# Side-chain edits in a minibinder against lipoprotein signal peptidase

Bacterial lipoprotein signal peptidase, a membrane enzyme, presents a largely nonpolar helical surface with few charged groups. The problem for a binder, here 65 residues long, is to match that surface in both shape and chemistry. All structures and binding outcomes below are computed, not measured.

Target sequence: MGSRFRPYLTFWVVALVALAADLWTKWLVGRHLPFNTYFPEADGSGPLQLLPRLWIVHVGNKGAAWGLGSDHDVRPFLVLLALGVLFFVWRWRRPLLRELRGGQLAFGLFVGGTLGNVRDRVFGDHVVDFIDVHLPYYRFPAFNIADAGICVGVGLYLWLSYRQDAARRAALASHAGEDVPPGA

Starting binder: MDKEEKKIFLKFLLLVQRQEKFFFILSGDGDDDSEAYEIFSKFFDAAASGDDEKVLYYYLKFVFL

Structure prediction before any mutation:
């Protein structure tokens, strides 16, 4: 018996893998690095260097909850916003996931990542960030697998949506020329 | 999905990303982040006008800000 979820298998698999990777990497970081491990110490302790420009840290955004000028914890609002977007993705699943080539990959990454950050906001004190990229003259803000999944997922959707619209415009231009009688 | 629904959806897609930092900028305390605010504003303007190429362009600028 088919279910309403079987045509979306790629979406569910990608979302589960992205979520699992996010949760697993956050667990590993929490196991091996104390919270607020961001700057190297003189004794060689601190962040783990994987590559010359890639470090593993253990930080979170506690400042946003404490540092807002209104003294409001915005985490409940951010969770509701994320749940609203997830509902929208499912409500419009046919055009986003079935009628857009690559949509299941894009939104699988997006949903999996979004759920990873929702999990941290609901059950944790902060969103765990651990990927620390050192660019020339700039230290990129630390992020996690969830952030990467969301970012890549949205970017891929925007590109796929742009390509689909370009293809539709090209098809309409061909039909417009086809509807004009030849030699008229 | 119609044009107006797509415009609203694009706005929410951007707001989900790292929204703690972004929401802080919108609260008005980060006037040194005027470039970030300008890119975000242009992203929403492109979304409202239905210009998919500009939406993608300003999204990429936002990501690599």
């Amino acid at each position: 018996m088919g279910s309403r979820f079987r045509p979306y298998l790629t979406f569910w698999v990608v979302a589960l893998v992205a979520l699992a990777a996010d949760l697993w990497t956050k667990w590993l970081v929490g196991r091996h690095l104390p919270f607020n491990t961001y700057f190297p110490e003189a004794d060689g302790s601190g962040p783990l260097q994987l590559l010359p420009r890639l470090w593993i840290v253990h930080v979170g955004n506690k400042g946003a909850a404490w540092g807002l000028g209104s003294d409001h914890d915005v985490r409940p609002f951010l969770v509701l916003l994320a749940l609203g977007v997830l509902f929208f993705v499912w409500r419009w699943r046919r055009p986003l996931l079935r009628e857009l080539r690559g949509g299941q990959l894009a939104f699988g990454l997006f949903v999996g990542g979004t759920l990873g950050n929702v999990r941290d906001r609901v059950f944790g004190d902060h969103v765990v960030d651990f990927i620390d990229v050192h660019l020339p003259y700039y230290r990129f803000p630390a992020f996690n697998i969830a952030d990467a999944g969301i970012c890549v997922g949205v970017g891929l959707y925007l590109w796929l949506s742009y390509r689909q619209d370009a293809a539709r415009r090209a098809a309409l231009a061909s039909h417009a020329g086809e509807d004009v009688p030849p030699g008229a | 999905m119609d044009k107006e629904e797509k415009k609203i959806f694009l706005k929410f897609l951007l707001l989900v990303q790292r929204q703690e930092k972004f929401f802080f900028i919108l609260s008005g305390d980060g006037d040194d982040d005027s470039e970030a605010y300008e890119i975000f504003s242009k992203f929403f303007d492109a979304a409202a006008s239905g210009d998919d190429e500009k939406v993608l362009y300003y999204y990429l600028k936002f990501v690599f800000l």

Edited positions always belong to the binder, and the residues they contact belong to the target.

## F12→L + V16→Q

In the first helix, F12 rests on target L81 and V85, and V16 on V85 and F110. Under this variant, interaction with the target is predicted to be favoured, and both edits are kept. L12 meets V85 and F88, while Q16 adds A82 to the valine's contacts. A smaller side chain at 12 and a longer one at 16 may fit better, though their contributions cannot be separated.

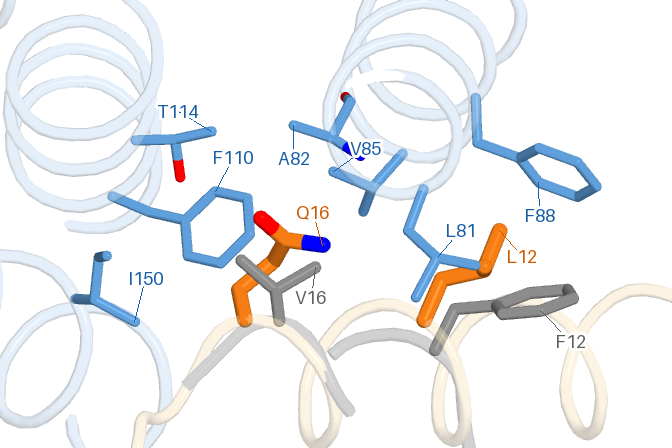
V16→Q and F12→L near target L81, V85, F88 and F110, with old side chains gray, new ones orange and target residues blue. The close-ups each come from a single predicted structure, whose polar contacts are dashed; the text goes by what most predictions agree on, which may be fewer bonds.

## L12→Q + Q19→P + E20→D + D33→A

L12 lies against target V85 and F88, and E20 against W66; Q19 and D33 have no lasting contact. Upon these edits, the complex is predicted to form less readily, and they are dropped. No reliable pose emerges. Placing an amide on the nonpolar patch under position 12 is one possible cost.

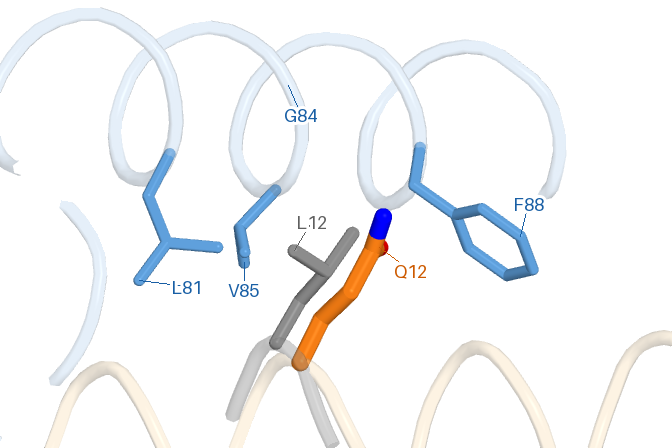
L12→Q beside target L81, V85 and F88.

## M1→Y

The N-terminal M1 leans on target W92. The expectation is that tyrosine weakens binding, so methionine stays. The variant cannot be placed with confidence, leaving no contacts to explain the loss.

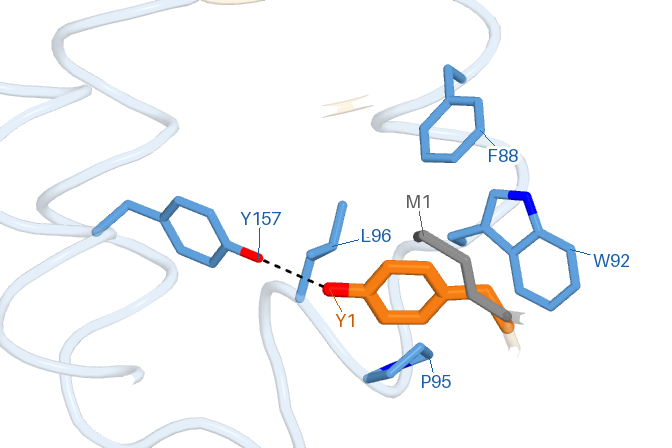
M1→Y beside target F88, W92 and L96.

## M1→F + F9→M + D52→S

M1 touches target W92, and F9 nestles among V85, F88, V89, L96, F107 and Y157. D52 meets Y162 but sits near the like-charged D165. Together, these changes do not appreciably alter the binder's predicted affinity, and none is adopted. F1 adds L96 and S52 hydrogen-bonds to D165, whereas M9 retains only L96 and Y157. Gains at 1 and 52 may offset poorer packing at 9.

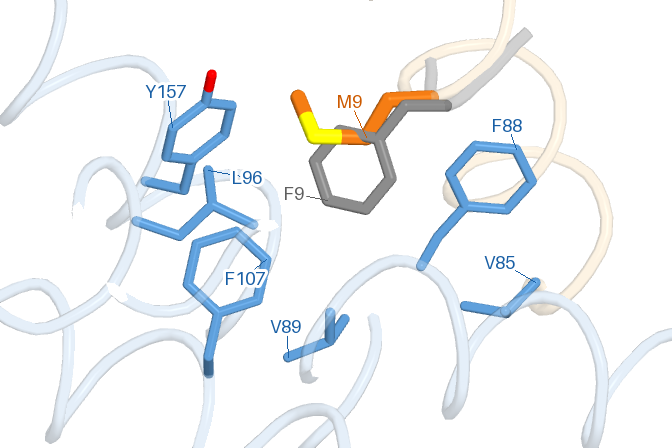
F9→M among target V85, F88, L96, F107 and Y157.

## M1→L + F9→W + L13→Y

M1 contacts target W92, F9 occupies the pocket around F107, and L13 lies on F110 and Y157. With these edits, the binder is predicted to grip the target far worse than the best design so far, which stands. No dependable pose is found. Enlarging both 9 and 13, a helical turn apart, may overcrowd the interface.

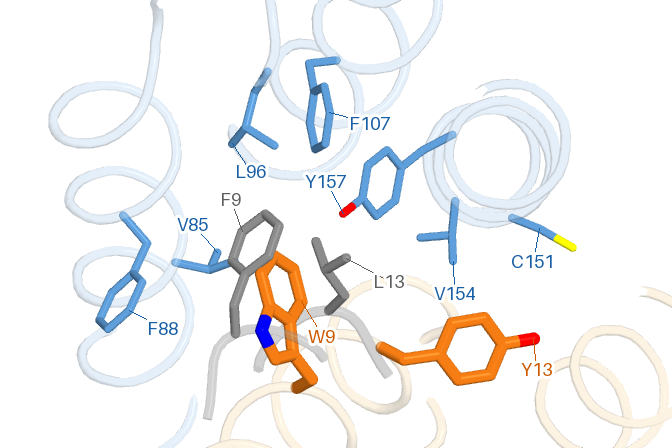
F9→W and L13→Y, overlaid on the earlier design's pose, near target F107, V154 and Y157.

## L13→F + Q19→F + F24→Y

L13 sits against target F110 and Y157, while Q19 and F24, in the second helix, lack stable contacts. Under this variant, interaction is predicted to be strongly disfavoured, and it is set aside. Its pose is uncertain. An aromatic ring may again be too large at 13, but the other edits could equally be responsible.

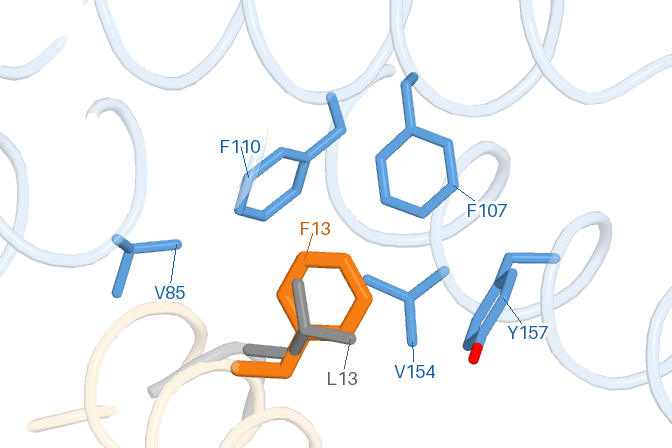
L13→F beside target F110, V154 and Y157.

## F23→L

F23, in the second helix, touches W66 in a target loop. Upon this edit, the complex is predicted to form more readily, and leucine is carried forward. L23 makes no persistent target contact, so new packing at this position does not explain the gain.

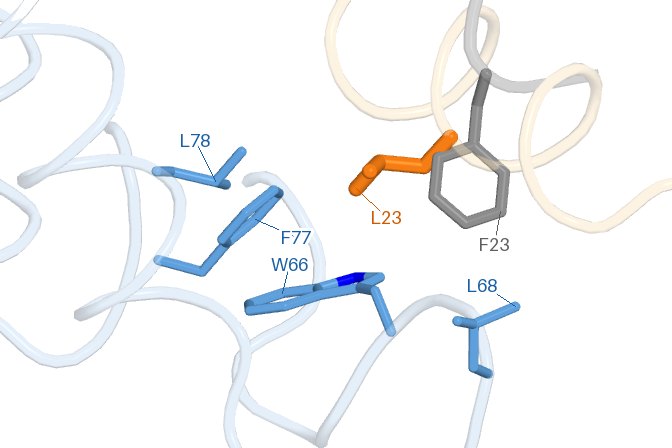
F23→L near target W66, L68, F77 and L78.

## Q19→M

Q19, at the start of the second helix, has no stable partner on the target. The expectation is that methionine greatly weakens binding, so glutamine remains. No trustworthy pose results, and contacts offer no explanation. Evidently a position can matter without steadily touching the target.

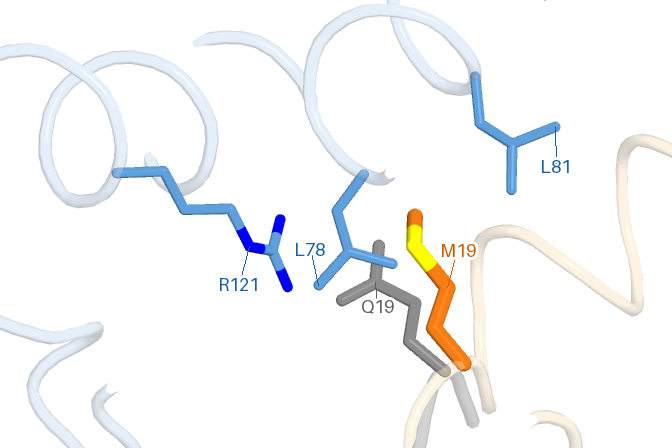
Q19→M near target L78, L81 and R121.

## D2→S + L10→Y + S27→A + D52→N

L10 only grazes target Y157 and L158, and D52 rests on Y162 near D165. D2 and S27 have no lasting contact. Within the binder, these changes increase predicted affinity, and all are retained. Y10 lies against Y157 and L158 and hydrogen-bonds to the former, N52 keeps Y162, and binder L13 gains V154. Fuller packing and relief of charge repulsion probably help, although neither is isolated.

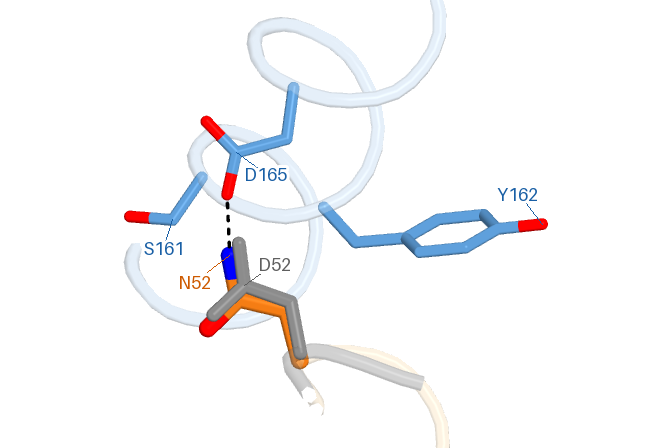
D52→N beside target S161, Y162 and D165.

## Q19→P

Q19 still lacks a regular target contact. With proline there, the binder is predicted to grip far worse, and the edit is not kept. P19 reaches target L78, while binder Q17 shifts from I150 to C151, and binder R18 leaves V127 and the like-charged R121. Proline restricts the backbone and may displace these neighbours unfavourably in this sequence.

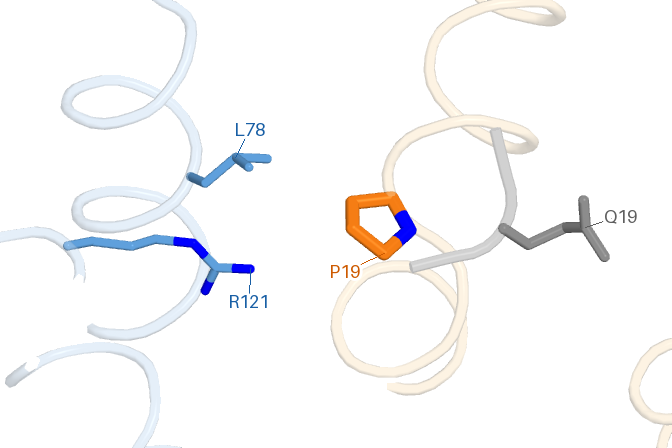
Q19→P near target L78 and R121, with the old binder overlaid on the new pose.

## Q17→I + Y59→V

Q17 touches target I150. Y59, in the fourth helix, covers V154, G155 and L158 and hydrogen-bonds to the C151 backbone. Under this variant, interaction is predicted to be heavily disfavoured, and both edits are discarded. The pose is unresolved. Valine can supply neither tyrosine's reach nor its hydroxyl, making position 59 the likelier, though unproven, cause.

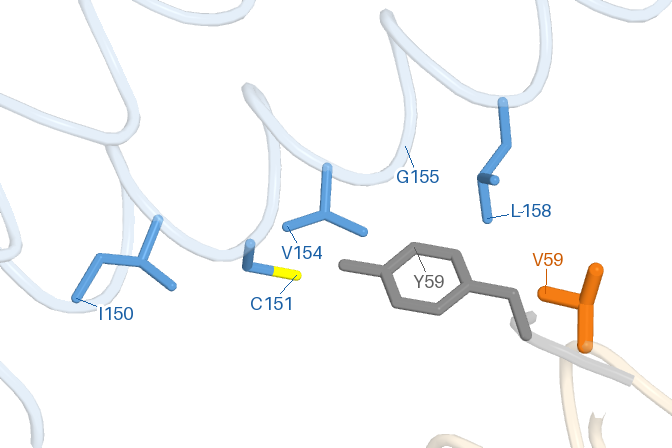
Y59→V, overlaid on the earlier design's pose, beside target C151, V154, G155 and L158.

## I8→L + Q17→V + Q19→P

I8 brushes target F88, Q17 contacts I150, and Q19 has no fixed partner. Upon these edits, the complex is predicted to form more readily, giving a new best design so far. L8 settles on F88, V17 spans I150 and V154, and P19 meets L78. Binder F43 gains L158 and F64 gains F140, although Y10 loses its hydrogen bond and Q16 loses a contact with I150. Proline alone was strongly unfavourable, so its effect appears to depend on its companions, perhaps the nonpolar valine nearby.

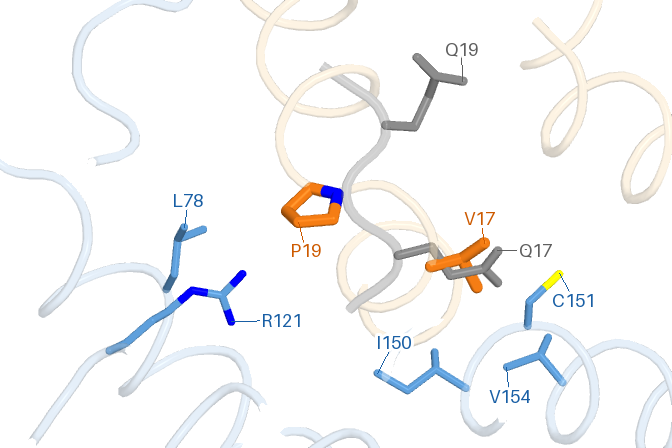
Q17→V and Q19→P near target L78, I150 and V154.

## L8→V + Q16→Y + F43→Y + N52→V

L8 rests on target F88, Q16 on A82, V85 and F110, and F43 on L158. N52 touches Y162 and now hydrogen-bonds to D165. The expectation is that these edits weaken binding, so none is kept. Y16 extends to L81, T114 and I150, hydrogen-bonding to T114, but V8 and Y43 disengage, and V52 cannot hydrogen-bond to D165. Binder F9 also loses V85 and V89, and L12 loses L81. These losses may outweigh the gains at 16 and at binder M1.

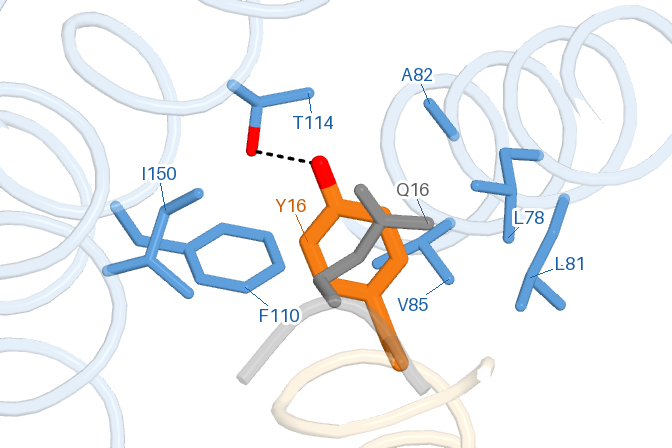
Q16→Y among target L81, A82, V85, F110, T114 and I150.

## E5→V + L12→V + V55→Y + L65→M

E5 skims target F88 and W92, L12 covers L81, V85 and F88, and V55 meets L158; L65 has no stable contact. Within the binder, these changes sharply decrease predicted affinity and are rejected. No credible pose is obtained. Valine may be too short at 12, or tyrosine too bulky at 55.

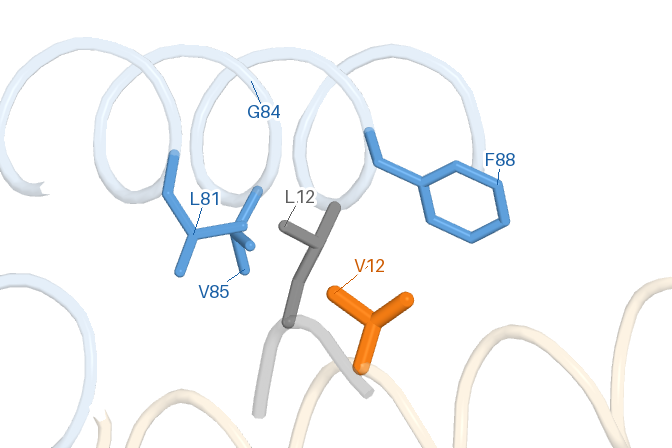
L12→V beside target L81, V85 and F88.

## L15→I + D29→E + S34→R

L15 lies on target L81, D29 grazes G67, and S34 has no lasting contact. With these edits, the binder is predicted to grip worse, and the best design so far stands. I15 only brushes L81, E29 skims L68 and G69, and R34 remains unengaged. Isoleucine's branching near the backbone may loosen the fit, despite new contacts from binder F22 to F77 and L23 to V74.

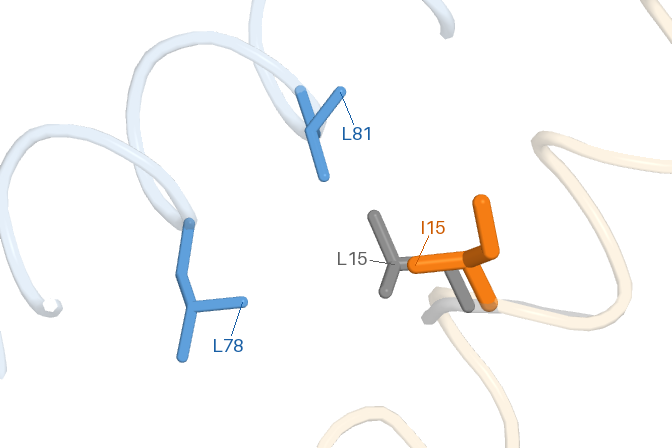
L15→I beside target L78 and L81.

## What the predictions favour

The best design overall carries D2→S + I8→L + L10→Y + F12→L + V16→Q + Q17→V + Q19→P + F23→L + S27→A + D52→N. It is predicted to bind far better than the start, with a confidently modelled interface.

Final binder: MSKEEKKLFYKLLLLQVRPEKFLFILAGDGDDDSEAYEIFSKFFDAAASGDNEKVLYYYLKFVFL

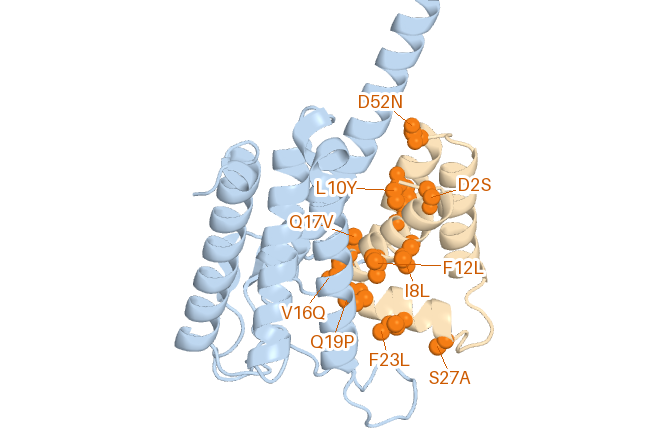
The final complex, with the target pale blue, the binder pale orange and side chains differing from the start as orange spheres.

The predictions favour closely fitted nonpolar side chains along the binder's first helix: leucines at 8, 12 and 15 against target L81, V85 and F88, phenylalanine at 9 in the F107 pocket, and leucine at 13 against F110, V154 and Y157. Y10 covers target Y157 and L158, Q16 lies over A82 and V85, and V17 meets I150. In the fourth helix, binder V55, L56, Y59 and V63 cover the target from C151 to W159, with Y59 bonding to its backbone. A neutral hydrogen-bonding residue at 52 appears to suit target D165.

Single edits support leucine over phenylalanine at binder position 23, and argue against tyrosine at 1 and methionine at 19. Proline at 19 is favoured only alongside L8 and V17. Less certainly, because the edits came in groups, the predictions discourage aromatics at 13, glutamine or valine at 12, and shortening Y59.